Biochemist: What is the target, and where does the binder sit on it?

Structural biologist: It is a DUF427 domain-containing protein, and the binder, a nanobody, is modelled against a patch of loops with neighbouring helix and strand residues. Every structure and binding effect we discuss is computed, not measured.

Biochemist: The target sequence is: MKASWNGVVVAESDDTVLVEGNHYFPESALKREYFTFSNHKTMCPWKGQATYLSLLINGELNADAAWTYVDPKPEAEQIRGRVAFWKGVKVTE

The starting nanobody, numbered sequentially rather than by an antibody scheme, is: QLQLVESGGGLVQAGGSMRLSCAASRNFNFPDAGWHRQAPGKQRELVAKIGPLGISYADSVKGRFTISRDNTKNTVYLQMNSLKVEDTAVYYCAAFDSSERKLYWGQGTQVTVSS

Backbone model:
Amino acid sequence: MKASWNGVVVAESDDTVLVEGNHYFPESALKREYFTFSNHKTMCPWKGQATYLSLLINGELNADAAWTYVDPKPEAEQIRGRVAFWKGVKVTE
Amino acid sequence: QLQLVESGGGLVQAGGSMRLSCAASRNFNFPDAGWHRQAPGKQRELVAKIGPLGISYADSVKGRFTISRDNTKNTVYLQMNSLKVEDTAVYYCAAFDSSERKLYWGQGTQVTVSS
């Protein structure tokens, strides 16, 4: 699986977990240079609190383009620390 | 208005070392900071970054360059060792303020590596 935005591959892994239609990449698969901090958080009733990351590529910002559950509820243990994408980030094989 | 001021650039012989500094004009609360460079005729490229996923380096500088930060001085550093002629460029400090969603740039400092 590859995650791409603005013509740039930001994550690539054969070891993704599919939950609710989202591919969750291992943190080690992320190209760290493209990520920047986000203050955004959301709550999922069964997964727990999601924290977000933004993408910053060639001076262009995609705010809150990625999320992770660093301390998920038990039912979501399989995605602990993994990263999923939305907001125009293309996930392909 | 945040201002970033680079210092430490200049002329150095190949194999030498140089330390760049980037001082912020105000409290440096931004968790993101980085160094970029632009060689003549080339696009600006990321050299080193401190971000939410830790520290990253361009492949061309790994093992030779070290980015660091002193929060008490609101300063980010780039230690450059084993310098090569190919490292000749203008070096820019950058910092991202996530609350303002704004990327700040320094004016750049020239690094010239002579053989």

Each mutant is compared with the best design so far, the reference. What does G51L in CDR2 do?

Structural biologist: Predicted affinity is far lower. G51 only grazes target F37, and with leucine there the nanobody cannot be placed reliably. There may be no room for a large side chain, or the loop may need glycine's backbone freedom.

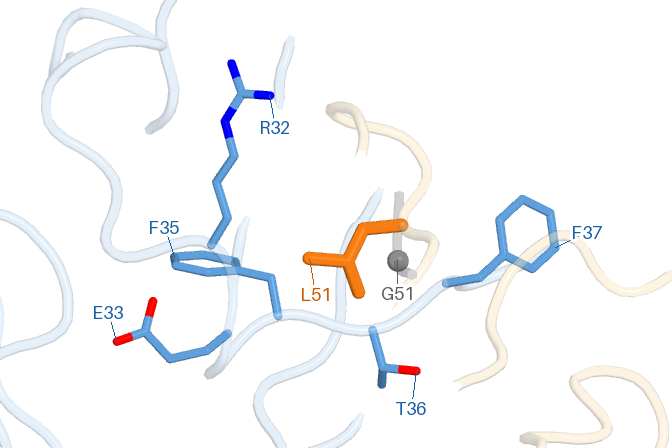
G51L near target F35, T36 and F37, with the old residue gray, the new one orange and target residues blue. Here and below, any dashes link polar atoms that lie close in one sampled model; the discussion ignores those that don't recur across predictions.

Biochemist: What about R101Y in CDR3?

Structural biologist: Predicted affinity is about the same, so arginine stays. R101 forms a salt bridge with target D64. Tyrosine hydrogen-bonds to that aspartate and lies against target L61, A63 and D64, so added packing may offset the lost charge pair.

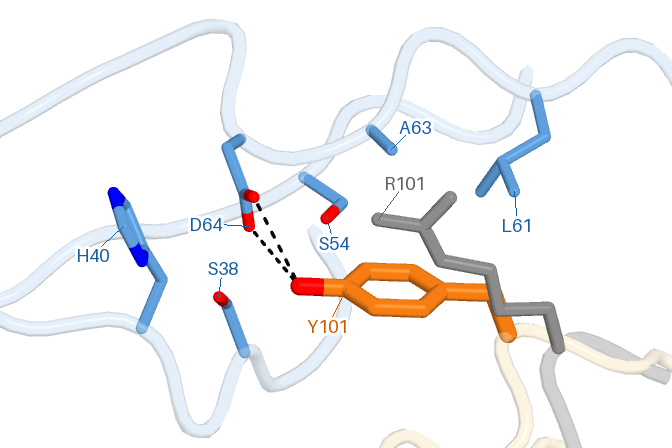
R101Y with target L61, A63 and D64.

Biochemist: And F96Q, in the same loop?

Structural biologist: This mutant has lower predicted affinity. F96 rests on target T36 and L61, whereas glutamine hydrogen-bonds to T36 and the backbone of target F37. Elsewhere, the backbone of binder S98 gains a hydrogen bond to target N39, and binder L53 loses touch with target E27. The polar bonds apparently do not repay the loss of the ring's packing.

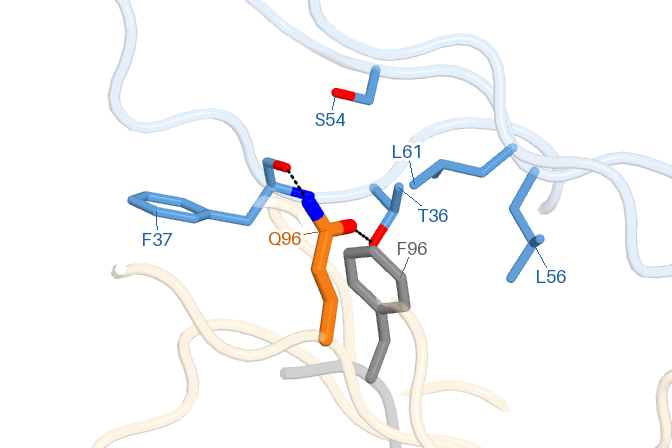
F96Q with target T36, F37 and L61.

Biochemist: How does D32L in CDR1 fare?

Structural biologist: Its predicted affinity is much lower. D32 nestles against target T36 and F37, hydrogen-bonding to T36 and to the F37 backbone. Leucine has a similar branched shape but cannot make those bonds, which may be why no convincing complex emerges.

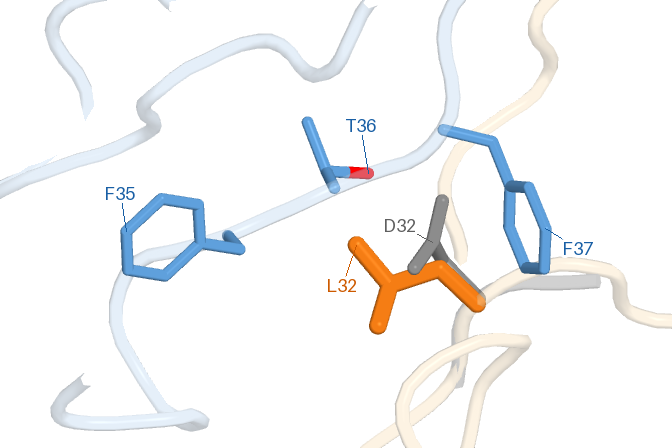
D32L laid onto the reference pose, beside target F35, T36 and F37.

Biochemist: What if the charge is reversed, with D32R?

Structural biologist: Predicted affinity is again far lower, and the binding mode is uncertain. Aspartate can accept a hydrogen bond from a backbone amide such as that of target F37. Arginine is a donor and much longer, so it probably cannot fill that role.

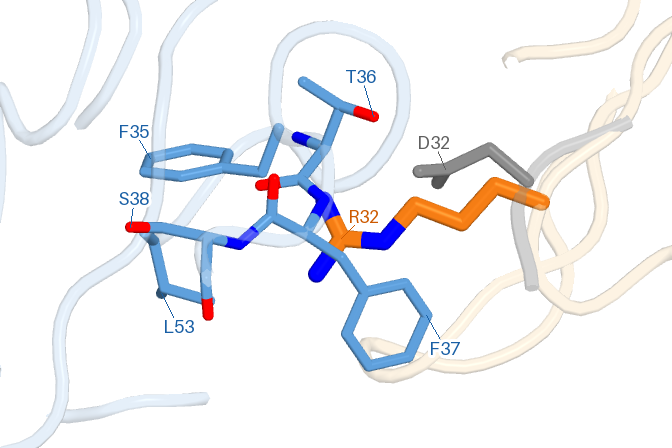
D32R superimposed on the reference pose, near target T36, F37 and S38.

Biochemist: And a small polar residue, D32S?

Structural biologist: That also gives much lower predicted affinity, with no dependable placement. Serine can hydrogen-bond, but it is shorter and neutral, and may not reach both target T36 and the F37 backbone as aspartate does.

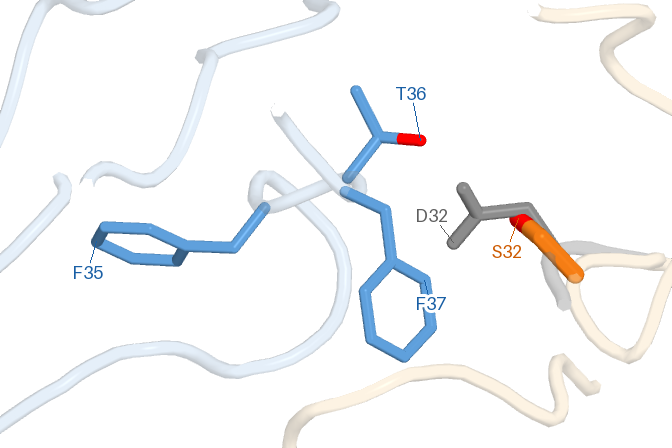
D32S laid onto the reference pose, with target F35, T36 and F37.

Biochemist: What happens next door, with P31D?

Structural biologist: Predicted affinity is higher, and this mutant becomes the reference. Proline and aspartate both lean on target F37, and binder K49 loses a hydrogen bond to the backbone of target E33, so the contacts do not explain the gain. Removing proline's constraint might let CDR1 settle more comfortably.

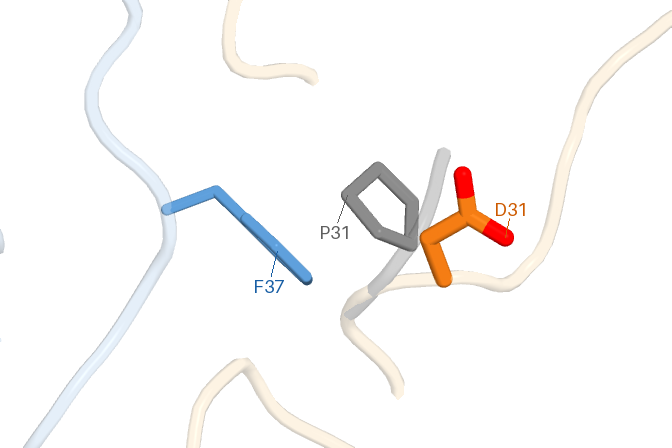
P31D beside target F37.

Biochemist: With D31 in place, what does P52I in CDR2 do?

Structural biologist: It leaves predicted affinity far lower. P52 fits against the target's F35, T36, F37 and L53, a largely hydrophobic patch, while the isoleucine mutant finds no reliable position. Since isoleucine is hydrophobic too, I infer that proline's compact ring or its hold on the backbone matters.

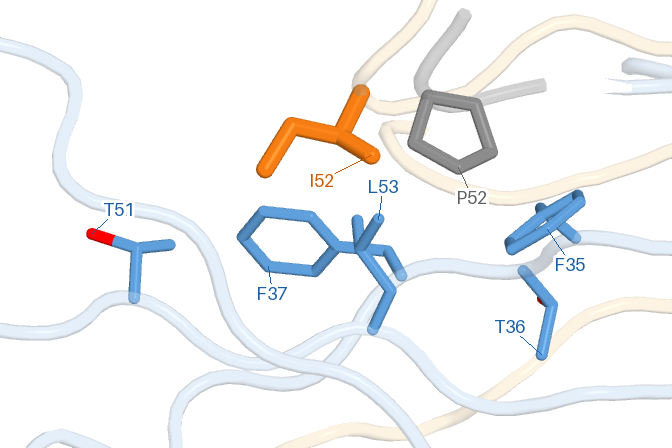
P52I with the target's F35, T36, F37 and L53.

Biochemist: And S98R in CDR3?

Structural biologist: Predicted affinity is essentially unchanged, and the edit is not kept. Arginine touches target F37 just as serine does, and its charge finds no steady partner.

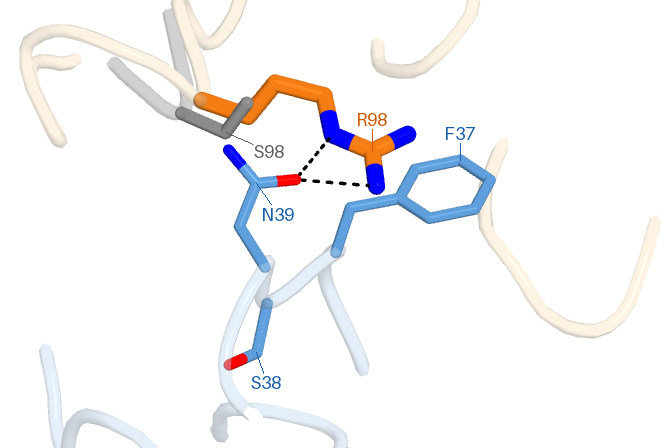
S98R near target F37, S38 and N39.

Biochemist: Back in CDR1, how does D32T compare?

Structural biologist: Predicted affinity is far lower than the reference's, and the complex cannot be modelled with confidence. Like serine, threonine offers a hydroxyl, which seems a poor substitute for a carboxylate against target T36 and F37.

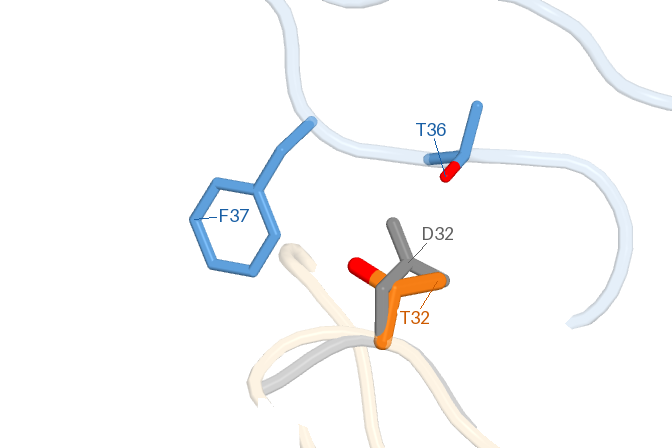
D32T superimposed on the reference pose, beside target T36 and F37.

Biochemist: What about K102R in CDR3?

Structural biologist: There is no real change in predicted affinity, so lysine remains. Neither side chain makes lasting contact with the target, and the positive charge is preserved.

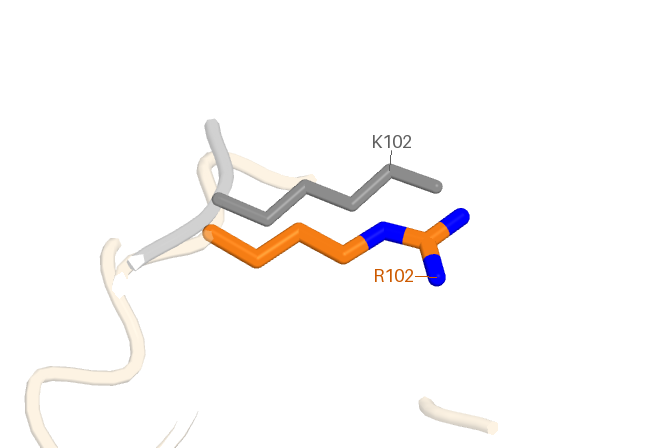
K102R, with no target residue close enough to be drawn.

Biochemist: What does F96I give?

Structural biologist: Much lower predicted affinity. Isoleucine keeps the contact with target T36 but misses target L61, and binder D32 loses its hydrogen bond to T36. Binder S98 picks up target S38 and a backbone-to-backbone hydrogen bond with target N39, and binder R101 meets target A63, yet these do not compensate. Hydrophobicity without the ring's reach appears insufficient.

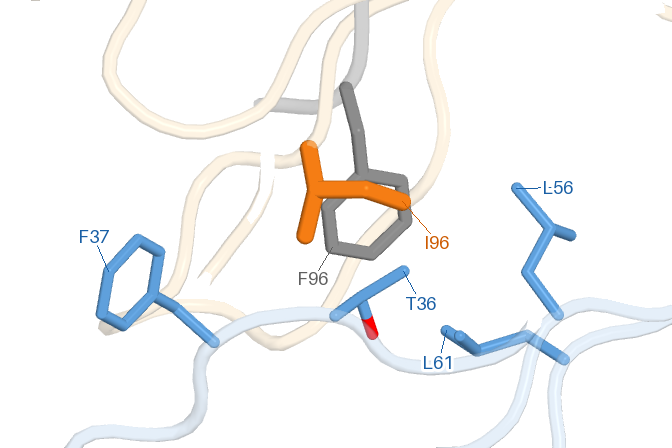
F96I with target T36, F37, L56 and L61.

Biochemist: And K49H in CDR2?

Structural biologist: Here predicted affinity is far lower. Both lysine in the reference and histidine in the mutant lie against target E33, so the contacts leave this unexplained. A flexible, positive lysine may suit that glutamate better than a shorter, mostly neutral ring.

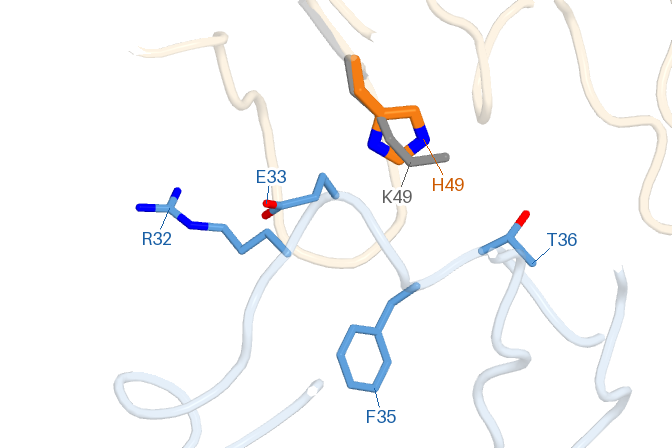
K49H near target R32, E33 and F35.

Biochemist: How does S98P fare?

Structural biologist: It has higher predicted affinity and joins P31D in the reference. Serine touches target F37, while proline touches both F37 and target N39. Binder S56 also regains a contact with target R32, and binder R101 reaches target A63. Arginine here makes no difference, so the benefit may come from proline's shape or its stiffening of CDR3, rather than from bulk.

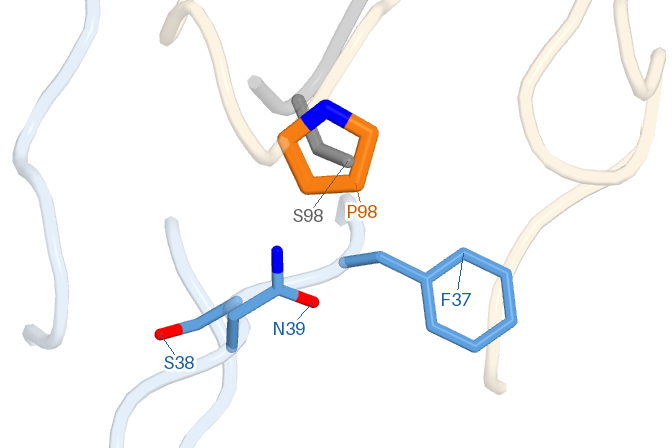
S98P near target F37, S38 and N39.

Biochemist: What does R101Y do on this background?

Structural biologist: Predicted affinity again holds about level, and R101 is retained. Arginine now contacts target A63 besides pairing with target D64. Tyrosine covers target L61, A63 and D64 and hydrogen-bonds to D64, apparently an equivalent way to engage this surface.

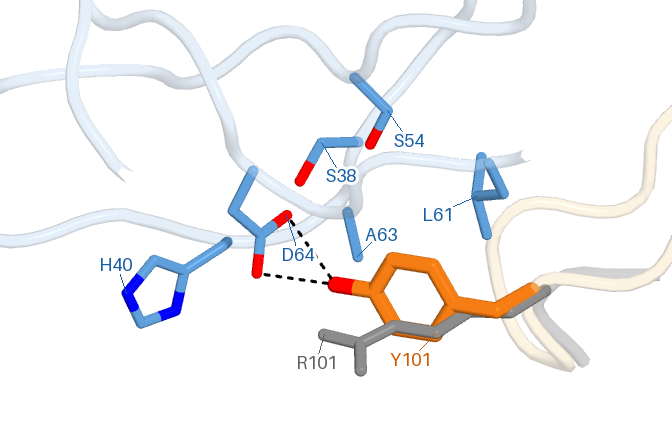
R101Y beside target L61, A63 and D64.

Biochemist: And L103E, further along CDR3?

Structural biologist: Predicted affinity comes out higher, so the edit is carried into the reference. Leucine and glutamate both rest against target L56, and no new salt bridge accounts for the difference. Perhaps glutamate's methylenes preserve the packing while its charged tip is better suited to solvent.

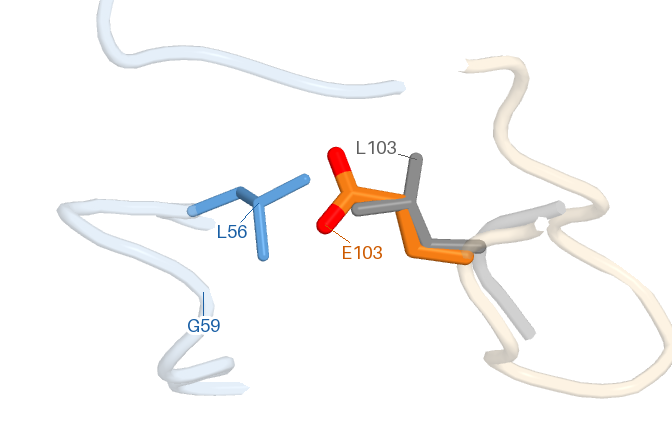
L103E with target L56 and G59.

Biochemist: How does D32R compare with this reference?

Structural biologist: Its predicted affinity is much lower, once more without a trustworthy pose. In this reference D32 no longer shows the hydrogen bond to target T36, but it still touches T36 and F37 and bonds to the F37 backbone. That close polar fit probably still excludes arginine.

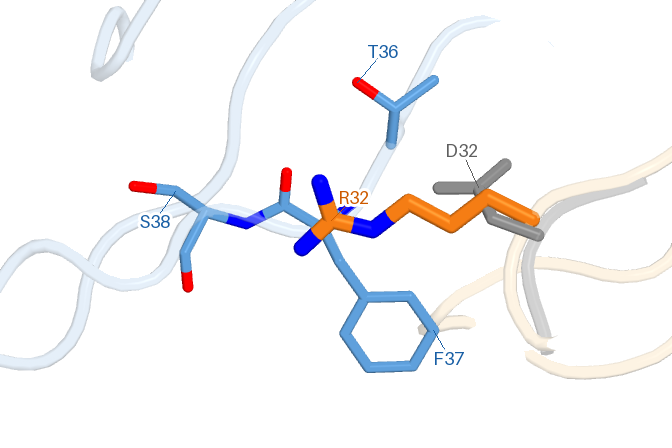
D32R laid onto the reference pose, with target T36, F37 and S38.

Biochemist: What about F96N?

Structural biologist: Predicted affinity is far lower with asparagine. It touches target T36 but not L61, and the backbone of binder I55 loses its hydrogen bond to target R32. Glutamine, isoleucine and asparagine all give up target L61, suggesting that phenylalanine's value lies in spanning from T36 to L61.

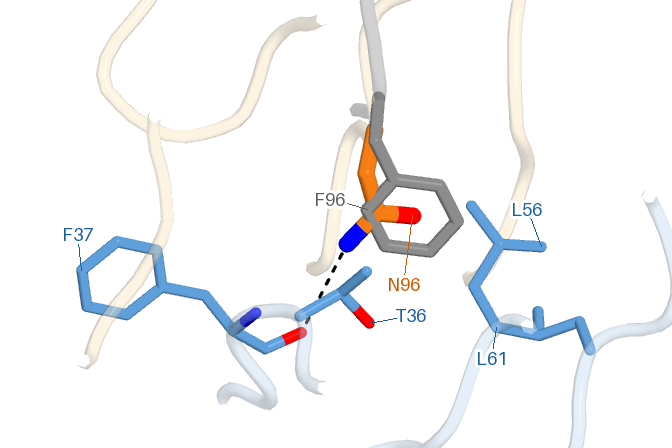
F96N with target T36, F37, L56 and L61.

Biochemist: Which design is best overall?

Structural biologist: The one carrying P31D, S98P and L103E. Its predicted affinity is far higher than the starting nanobody's, and its interface is modelled with confidence. Its sequence is: QLQLVESGGGLVQAGGSMRLSCAASRNFNFDDAGWHRQAPGKQRELVAKIGPLGISYADSVKGRFTISRDNTKNTVYLQMNSLKVEDTAVYYCAAFDPSERKEYWGQGTQVTVSS

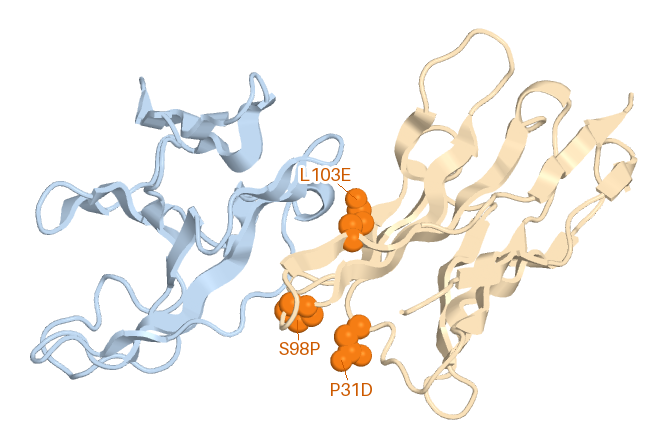
The whole final complex, with the target pale blue, the nanobody pale orange and the P31D, S98P and L103E side chains as orange spheres.

Biochemist: So what does this target want from a binder?

Structural biologist: The predictions favor a close fit around the target's F35, T36 and F37. On the binder, that means aspartate at 32 to hydrogen-bond to the target backbone, compact proline at 52 against the hydrophobic patch, and phenylalanine at 96 reaching across to target L61. They also favor glycine at 51, and lysine at 49 beside target E33. Binder L46, L53, I55 and S56 engage the target stretch from E27 to F35, though no mutant tests them.

Around that core, the predictions prefer aspartate at binder position 31, although it has no steady contact in the final model, along with proline at 98 and glutamate at 103. Position 101 accepts arginine or tyrosine opposite target D64, and 102 accepts lysine or arginine. They argue against bulk at 51, isoleucine at 52, histidine at 49, smaller non-aromatic residues at 96, and hydrophobic, positive or small hydroxyl replacements for D32.